The binder covers a mixed surface on its target, a protein adenylyltransferase: a hydrophobic patch on a helix, acidic side chains on the neighbouring strands, and a loop bearing a glutamine and an arginine.

The target's sequence is: MKKSLSDIKEILKKHEEELKEKYKIKEIGIFGSYLRGEAKESSDVDILVEFRPDAKISLLDFVELENYLSELLGVKVDLVERSALKQRIGKQILNEVIYL

The starting design, an 83-residue minibinder, is: SLRERRRRGGRIKMKIIVHTPKGVRTYFYEARKEDKDELLDIAEEIEREPGAKVLLDIAGRKMRIRPSMLRRYLEKFFAEYIQ

Predicted structure:
Amino acid sequence: MKKSLSDIKEILKKHEEELKEKYKIKEIGIFGSYLRGEAKESSDVDILVEFRPDAKISLLDFVELENYLSELLGVKVDLVERSALKQRIGKQILNEVIYL
Amino acid sequence: SLRERRRRGGRIKMKIIVHTPKGVRTYFYEARKEDKDELLDIAEEIEREPGAKVLLDIAGRKMRIRPSMLRRYLEKFFAEYIQ
Repeated sequence: MKKSLSDIKEILKKHEEELKEKYKIKEIGIFGSYLRGEAKESSDVDILVEFRPDAKISLLDFVELENYLSELLGVKVDLVERSALKQRIGKQILNEVIYL
Repeated sequence: SLRERRRRGGRIKMKIIVHTPKGVRTYFYEARKEDKDELLDIAEEIEREPGAKVLLDIAGRKMRIRPSMLRRYLEKFFAEYIQ
């Protein structure tokens, strides 16, 4: 059964401090098809993350975070780092993202 | 498949995840013909970055790719799947 946006937000908020501390996260948000009400049963959850300036996040750390979030939410997660907002699609993301 | 997804009008999600000594960054696209030149320029920039490590994620399928091969891979991808 597909989780709702409200369920996803609740789970993320419950774990917010742990996530921010472990992965040195400054901000975390939800965007994409779940937010637009276009999510299908197989839809990914798109999550935007900004790391703290002092974070030393490796490629492995990034993939581990994405996998952890997928397990935590029970849905496939596409994790996007804030620098993606500088590309053409960044305007769309900024218009719709919901931060915790 | 990617050909089936394109035939049904679906957009192909692409992420380029780059790690350097400065940290991690991403490039996120719903791949379109108009994005090709920008993505090839990005690949050239990444190829020149000292210590860069690249993970390419196409429609959820991840592969490590050497920075020196990224541009060529993207050229083939656009030629094959994006018309």

All structures and outcomes here come from computed models of the complex and assessments of their interfaces, not from measurements. Every mutation is made in the binder, starting from the parent sequence, meaning the best design so far.

The first design changes glutamate 30 to aspartate and leucine 55 to phenylalanine. Glu30, on the binder's second strand, grazes target Ile89, while Leu55, on the third, rests against target Leu59. Where does this design stand relative to the parent sequence? Behind it, in predicted binding. The model cannot place it reliably, so no contacts explain the loss.

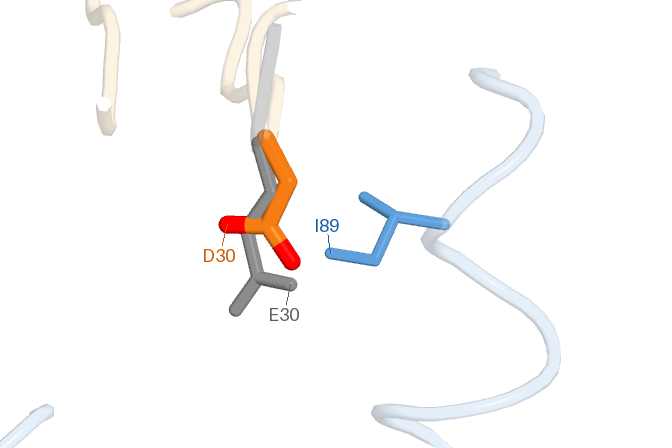
Glutamate 30 to aspartate is overlaid on the parent's pose near target Ile89, with the old side chain gray, the new one orange and the target blue. In every panel, a dashed line is a polar contact in that particular model; the text goes by what most predictions agree on, which may be fewer bonds.

Now change lysine 15 to valine, arginine 32 to tyrosine and aspartate 57 to tyrosine. Lys15, on the first strand, forms salt bridges with target Glu66 and Asp78 and a hydrogen bond to target Leu79's backbone. Asp57 lies near those same acids, and Arg32 near target Arg88. Does this design bind less well? Yes, the prediction is weaker, with no dependable pose. Losing the lysine's bonds may outweigh any relief of like-charge repulsion.

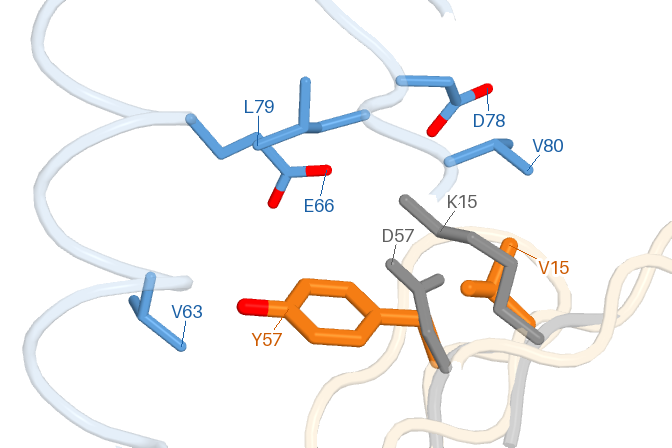
Aspartate 57 to tyrosine and lysine 15 to valine are overlaid on the parent's pose near target Glu66, Asp78 and Leu79.

On the first strand, binder Ile17 lies against target Leu59 and Phe62, while Asp35, in the binder's second helix, pairs with target Arg88. Is binding better with isoleucine 17 to tyrosine and aspartate 35 to phenylalanine? No, it is predicted to be worse. The placement is uncertain, but crowding of the hydrophobic patch and loss of a salt bridge are both plausible causes.

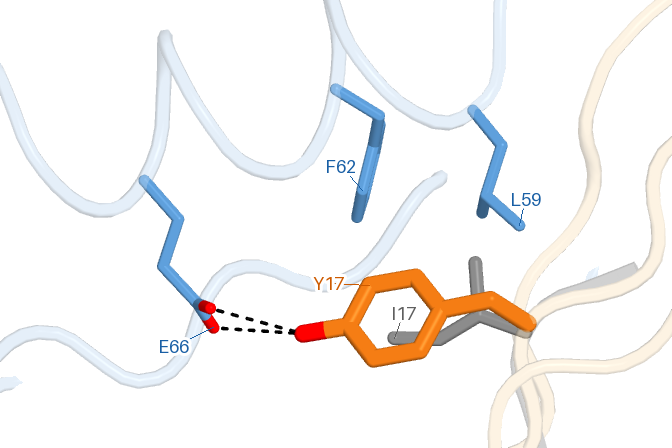
Isoleucine 17 to tyrosine is shown with target Leu59, Phe62 and Glu66.

Consider valine 24 to methionine with threonine 26 to lysine, both on the second strand. Val24 touches target Ile57 and Phe62. Thr26 touches target Phe62 and Glu81 and makes backbone-mediated hydrogen bonds with Glu81 and Ser83. Does the pair favour or disfavour binding? The model says it disfavours binding, and finds no clear docking arrangement. Perhaps these longer side chains lack room.

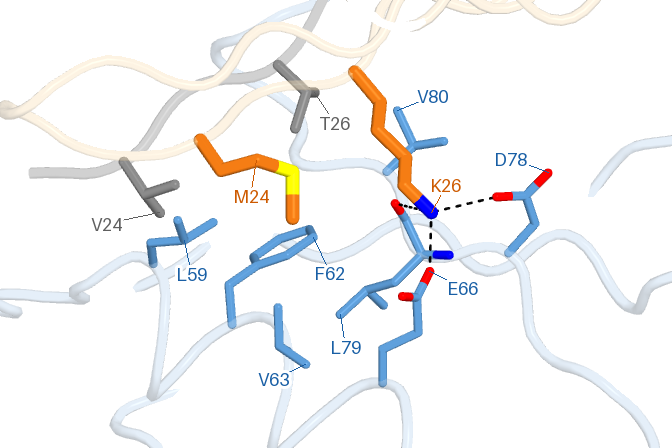
Threonine 26 to lysine and valine 24 to methionine appear with target Leu59, Phe62, Glu66 and Asp78.

Another design changes histidine 19 to glutamate and glutamate 38 to asparagine. His19, on the first strand, meets target Ser58 and Leu59; Glu38, in the second helix, only skims target Gln87 and Arg88. How does binding shift, if at all? Predicted binding shifts sharply upward, and this becomes the parent sequence. Binder Glu19 keeps the histidine's contacts and adds a hydrogen bond to target Leu59's backbone, while Asn38 has no lasting partner. Other contacts appear too, including binder Lys62 against target Val63. A carboxylate suits exposed backbone amides near the start of a helix, making Glu19 the likelier contributor, though it is not tested alone.

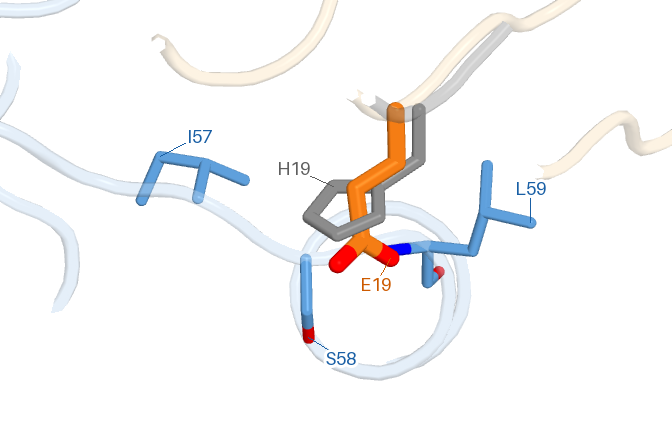
Histidine 19 to glutamate is shown with target Ile57, Ser58 and Leu59.

Next come proline 21 to tyrosine, lysine 22 to glutamate and valine 24 to isoleucine. The first two, in a loop, brush target Lys56 and Ala55 respectively; Val24 now contacts target Phe51, Ile57 and Phe62. Should you expect binding to stay intact or change? It changes for the better in the model, and all three are carried forward. The loop remains scarcely engaged, whereas binder Ile24 meets target Ile57, Ser58, Leu59 and Glu81. Its extra carbon may fill the site better, though the loop mutations could also matter.

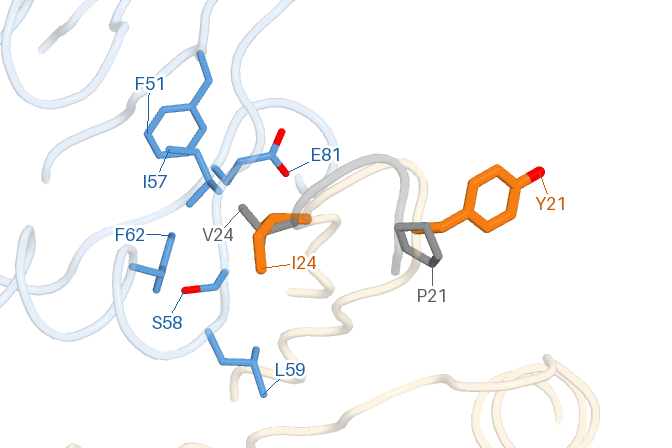
Valine 24 to isoleucine and proline 21 to tyrosine appear with target Ile57, Ser58, Leu59 and Glu81.

On the first strand, binder Lys13 forms salt bridges with target Asp46 and Asp78. Where does a design stand that changes lysine 13 to tyrosine and returns isoleucine 24 to valine? Its predicted binding falls behind the parent's. Tyr13 loses both bridges and merely grazes target Ile89, and Val24 settles toward target Phe51 and Ile57. Either lost charge pairing or reduced packing could be responsible.

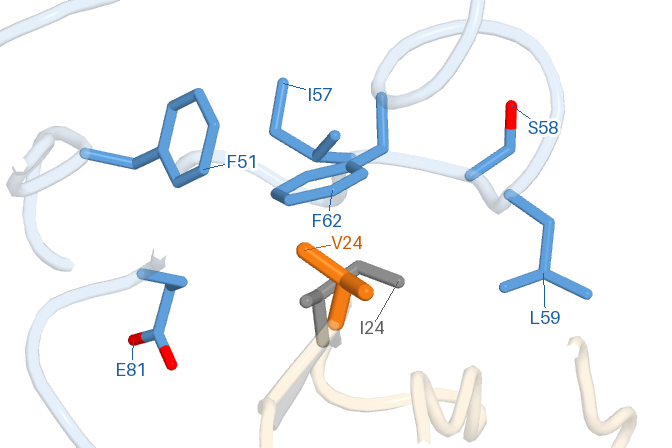
Isoleucine 24 to valine is shown with target Phe51, Ile57, Leu59 and Glu81.

Binder Thr26 sits against target Phe62 and Glu81 and hydrogen-bonds to the latter. Changing threonine 26 to valine replaces its hydroxyl with a methyl. Does this design bind less well? No, it is predicted to bind better, and it becomes the parent sequence. Val26 gives up the hydrogen bonds to target Glu81, but keeps the backbone links with Ser83 and Ala84 and nestles among Phe62, Glu81 and Ala84. Binder Ile24 also gains contact with target Phe62. Compact nonpolar packing seems worth more here than a hydroxyl, which must shed water to be buried.

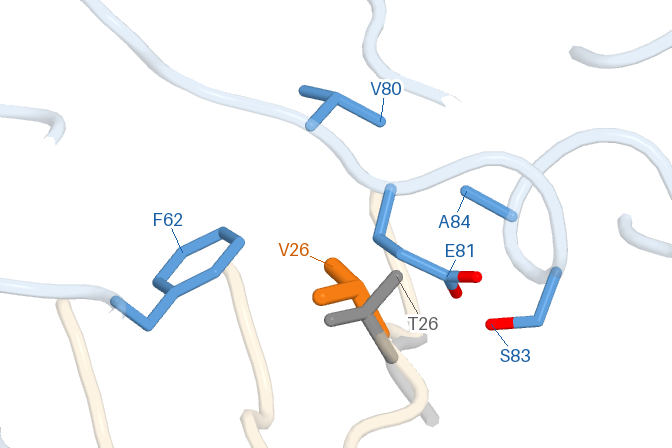
Threonine 26 to valine appears with target Phe62, Glu81, Ser83 and Ala84.

Binder Ile24 is now surrounded by target Ile57, Ser58, Leu59, Phe62 and Glu81. Is binding better with isoleucine 24 to tyrosine? No, it is computed to be far worse. No trustworthy pose emerges, suggesting that a large, rigid ring cannot fit this site.

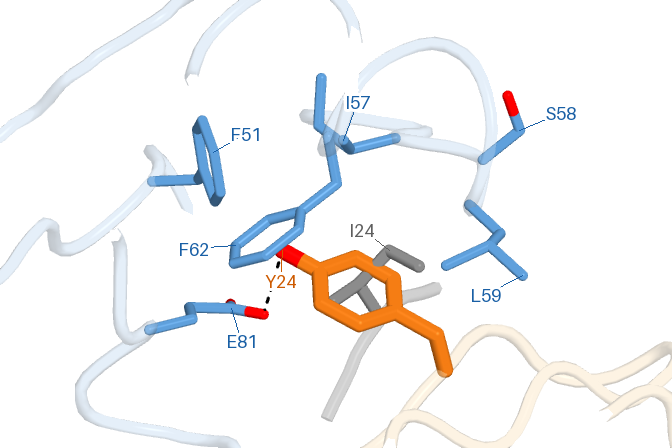
Isoleucine 24 to tyrosine is shown with target Ile57, Leu59, Phe62 and Glu81.

Turn to glutamate 30 to asparagine and aspartate 35 to isoleucine. Glu30 now leans on target Ile89 and has a backbone hydrogen bond with target Arg88, the salt-bridge partner of Asp35. Do these mutations favour or disfavour binding? They disfavour it in the prediction. Neither new residue holds a steady contact, and binder Arg32 stops resting on Arg88. The acids probably help secure this positively charged target loop.

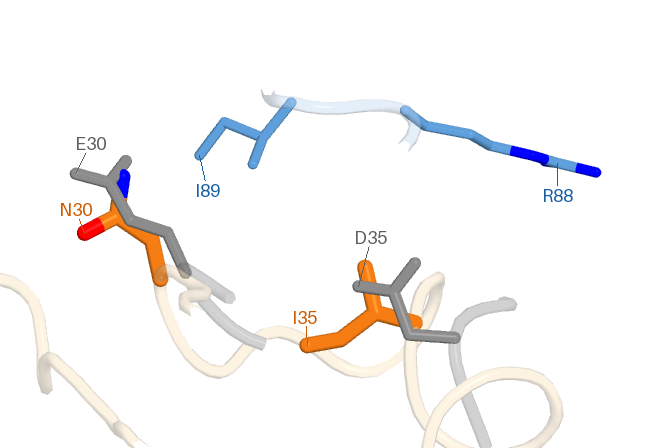
Glutamate 30 to asparagine and aspartate 35 to isoleucine appear with target Arg88 and Ile89.

Glutamate 19 to aspartate shortens the acid bonded to target Leu59's backbone, and isoleucine 24 to leucine moves a branch in the side chain beside target Ile57 and Phe62. How does binding shift with both? Predicted binding hardly moves, and the parent sequence stays. Asp19 preserves the hydrogen bond, and Leu24 still meets target Ile57, Phe62 and Glu81. Both sites appear to tolerate small changes that conserve their chemistry.

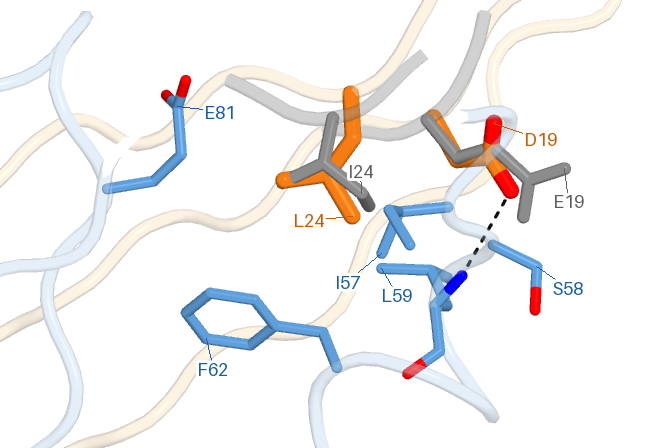
Isoleucine 24 to leucine and glutamate 19 to aspartate are shown with target Ile57, Ser58, Leu59 and Phe62.

Binder Tyr29, on the second strand, lies against target Gln87 and hydrogen-bonds to it, while Leu55 contacts target Leu59. Should tyrosine 29 to threonine with leucine 55 to methionine leave binding intact or change it? The predicted change is for the worse. Met55 retains its partner, but Thr29 bonds to target Arg88 instead, and binder Phe28 loses target Phe31. That rearrangement along the second strand may be the cost.

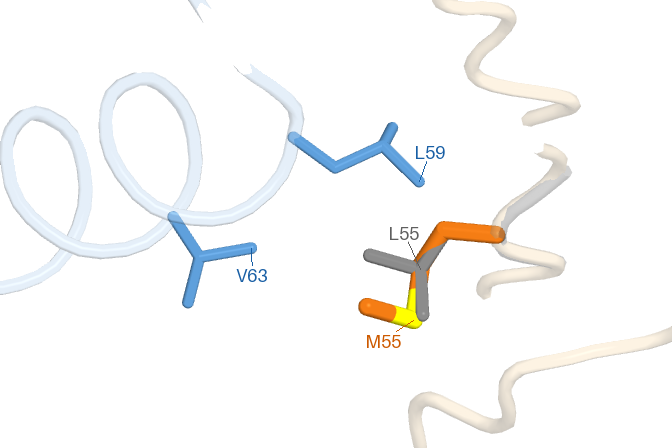
Leucine 55 to methionine appears with target Leu59 and Val63.

Now combine lysine 13 to glutamate, tyrosine 29 to glycine and glycine 60 to tyrosine. Lys13 pairs with target Asp46 and Asp78, Tyr29 holds target Gln87, and Gly60, in a loop, just reaches target Lys76. Where does this design stand? Behind the parent in modelled binding. Tyr60 gains contacts with target Asp44, Lys76 and Asp78, but Glu13 faces the like charge of Asp78, and Gly29 lets go of Gln87. The gains apparently fail to cover the losses.

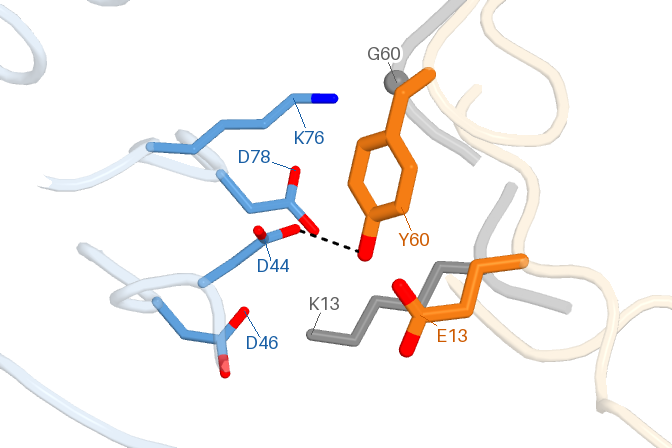
Lysine 13 to glutamate and glycine 60 to tyrosine are shown with target Asp44, Asp46, Lys76 and Asp78.

Lysine 13 to arginine keeps a positive charge by the target's aspartates, while leucine 55 to lysine adds one beside target Leu59. Does a design with both bind less well? Yes, much less well, by prediction. Arg13 preserves both salt bridges, and Lys55 touches target Leu59 and Val63. The contacts alone hardly explain so large a drop, but placing a charge against a hydrophobic surface is a likely penalty.

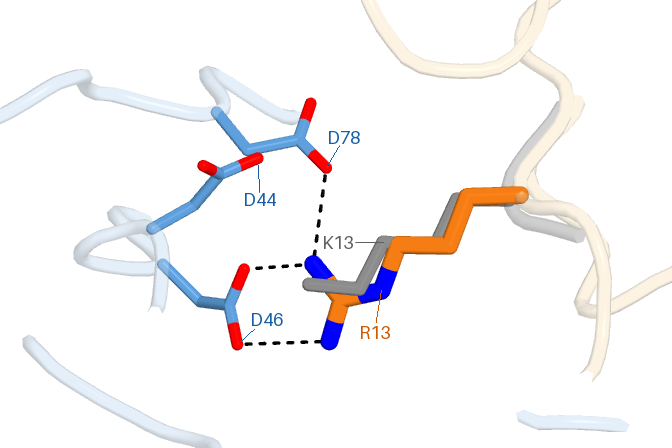
Lysine 13 to arginine appears with target Asp44, Asp46 and Asp78.

Binder Val26 fits among target Phe62, Glu81 and Ala84. Is binding better with valine 26 to arginine? No, it is predicted to be far worse, and the complex has no reliable arrangement. Despite the nearby acid, the site probably cannot house a long, charged side chain.

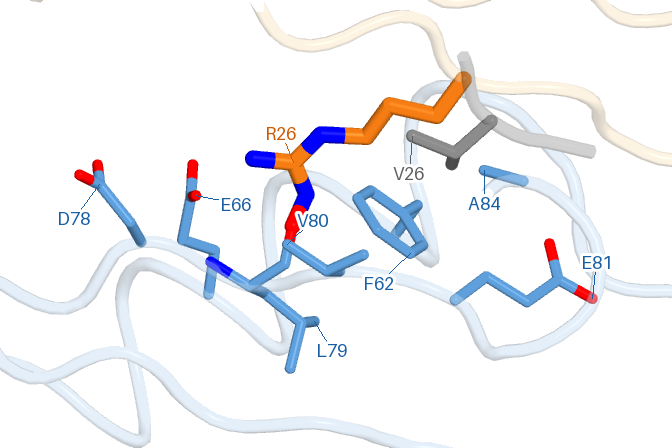
Valine 26 to arginine is shown with target Phe62, Glu66, Glu81 and Ala84.

Take glutamate 19 to leucine, at the hydrogen bond to target Leu59, together with valine 26 to lysine, beside target Phe62. Does this favour or disfavour binding? It strongly disfavours predicted binding, leaving the pose unresolved. Leucine's side chain cannot accept a hydrogen bond, and lysine may share arginine's difficulty at position 26.

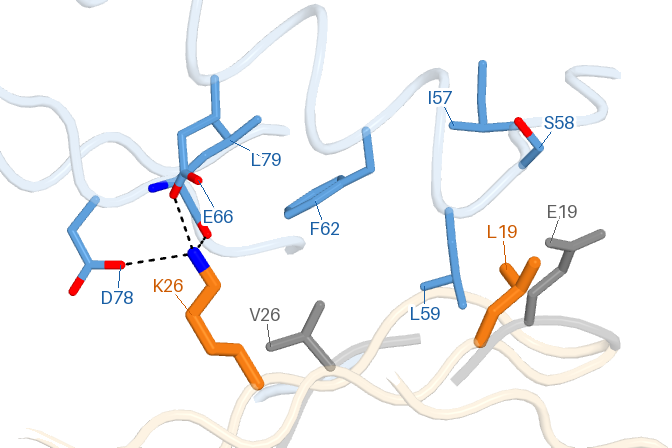
Valine 26 to lysine and glutamate 19 to leucine appear with target Ser58, Leu59, Phe62 and Glu66.

Binder Glu30 contacts target Arg88 and Ile89, and Leu55 covers target Leu59. How does binding shift with glutamate 30 to aspartate and leucine 55 to arginine? It shifts steeply downward in the model. Asp30 keeps the backbone bond but loses Ile89, while Arg55 lies against target Leu59 and Val63, and binder Lys62 no longer touches Val63. Charge at position 55 is again suspect, though again not isolated.

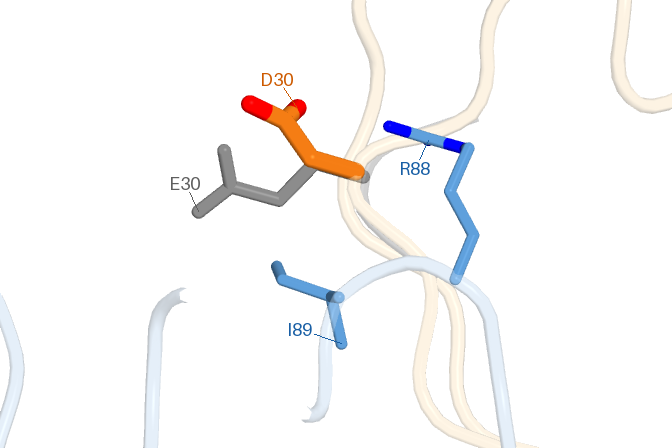
Glutamate 30 to aspartate is shown with target Arg88 and Ile89.

Another design combines glutamate 19 to aspartate, arginine 25 to lysine and glutamate 30 to arginine. Glu19 bonds to target Leu59, Arg25 skims target Glu81 and Ser83, and Glu30 meets target Arg88 and Ile89. Should binding stay intact or change? It is expected to change for the worse. Asp19 and Lys25 behave like their predecessors, but Arg30 loses Ile89 and approaches target Arg36, so repulsion there is a reasonable explanation.

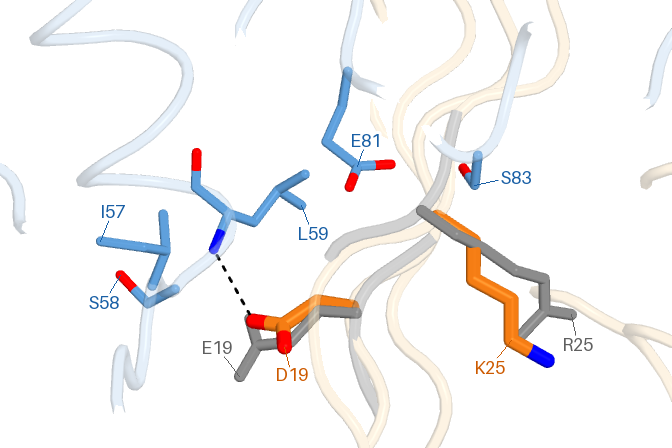
Glutamate 19 to aspartate and arginine 25 to lysine appear with target Ser58, Leu59, Glu81 and Ser83.

Consider isoleucine 24 to tyrosine, arginine 32 to glutamine and lysine 62 to methionine. Ile24 fills the site by target Ile57 and Phe62, Arg32 rests on target Arg88, and Lys62, on the fourth strand, touches target Val63 and pairs with Glu66. Where does this design stand? Far behind the parent in predicted binding, without a credible pose. Tyr24 is already damaging alone, so the result says little about its companions.

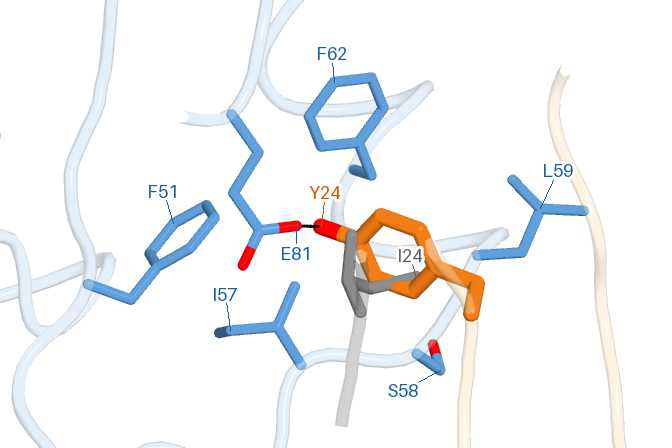
Isoleucine 24 to tyrosine appears with target Phe51, Ile57, Phe62 and Glu81.

The best design overall, predicted to bind far better than the start, carries histidine 19 to glutamate, proline 21 to tyrosine, lysine 22 to glutamate, valine 24 to isoleucine, threonine 26 to valine and glutamate 38 to asparagine. Its interface is modelled with confidence.

Its sequence is: SLRERRRRGGRIKMKIIVETYEGIRVYFYEARKEDKDNLLDIAEEIEREPGAKVLLDIAGRKMRIRPSMLRRYLEKFFAEYIQ

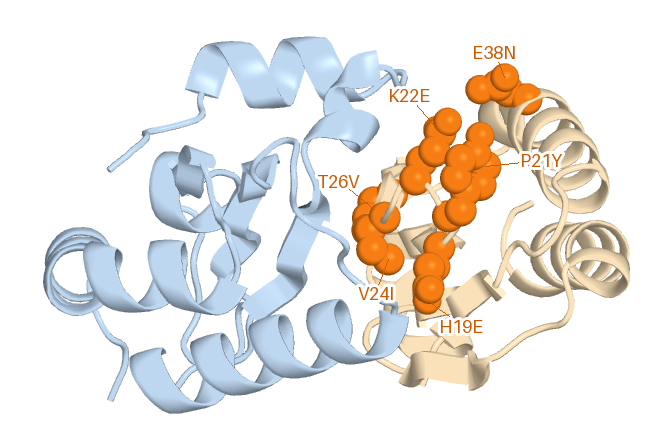
The whole final complex shows the target in pale blue and the binder in pale orange, with side chains that differ from the start as orange spheres.

What, then, does this target want from a binder? The predictions favour compact hydrophobic side chains around target Leu59 and Phe62: isoleucine at binder position 17, isoleucine or leucine at 24, valine at 26 and leucine at 55. Binder Phe28, never varied, extends this packing to target Phe31, Val80 and Ile89. Around that core, they favour an acid at 19 for target Leu59's backbone, lysines at 13 and 15 for the target's acids, and tyrosine 29, glutamate 30 and aspartate 35 along target Gln87 to Ile89.

The clearest things to avoid, each shown by a single mutation, are a bulky tyrosine at 24 and a long, charged arginine at 26. Designs with several mutations also argue, less directly, against positive charge at 55 or 30 and against giving up the salt bridges at 13, 15 and 35.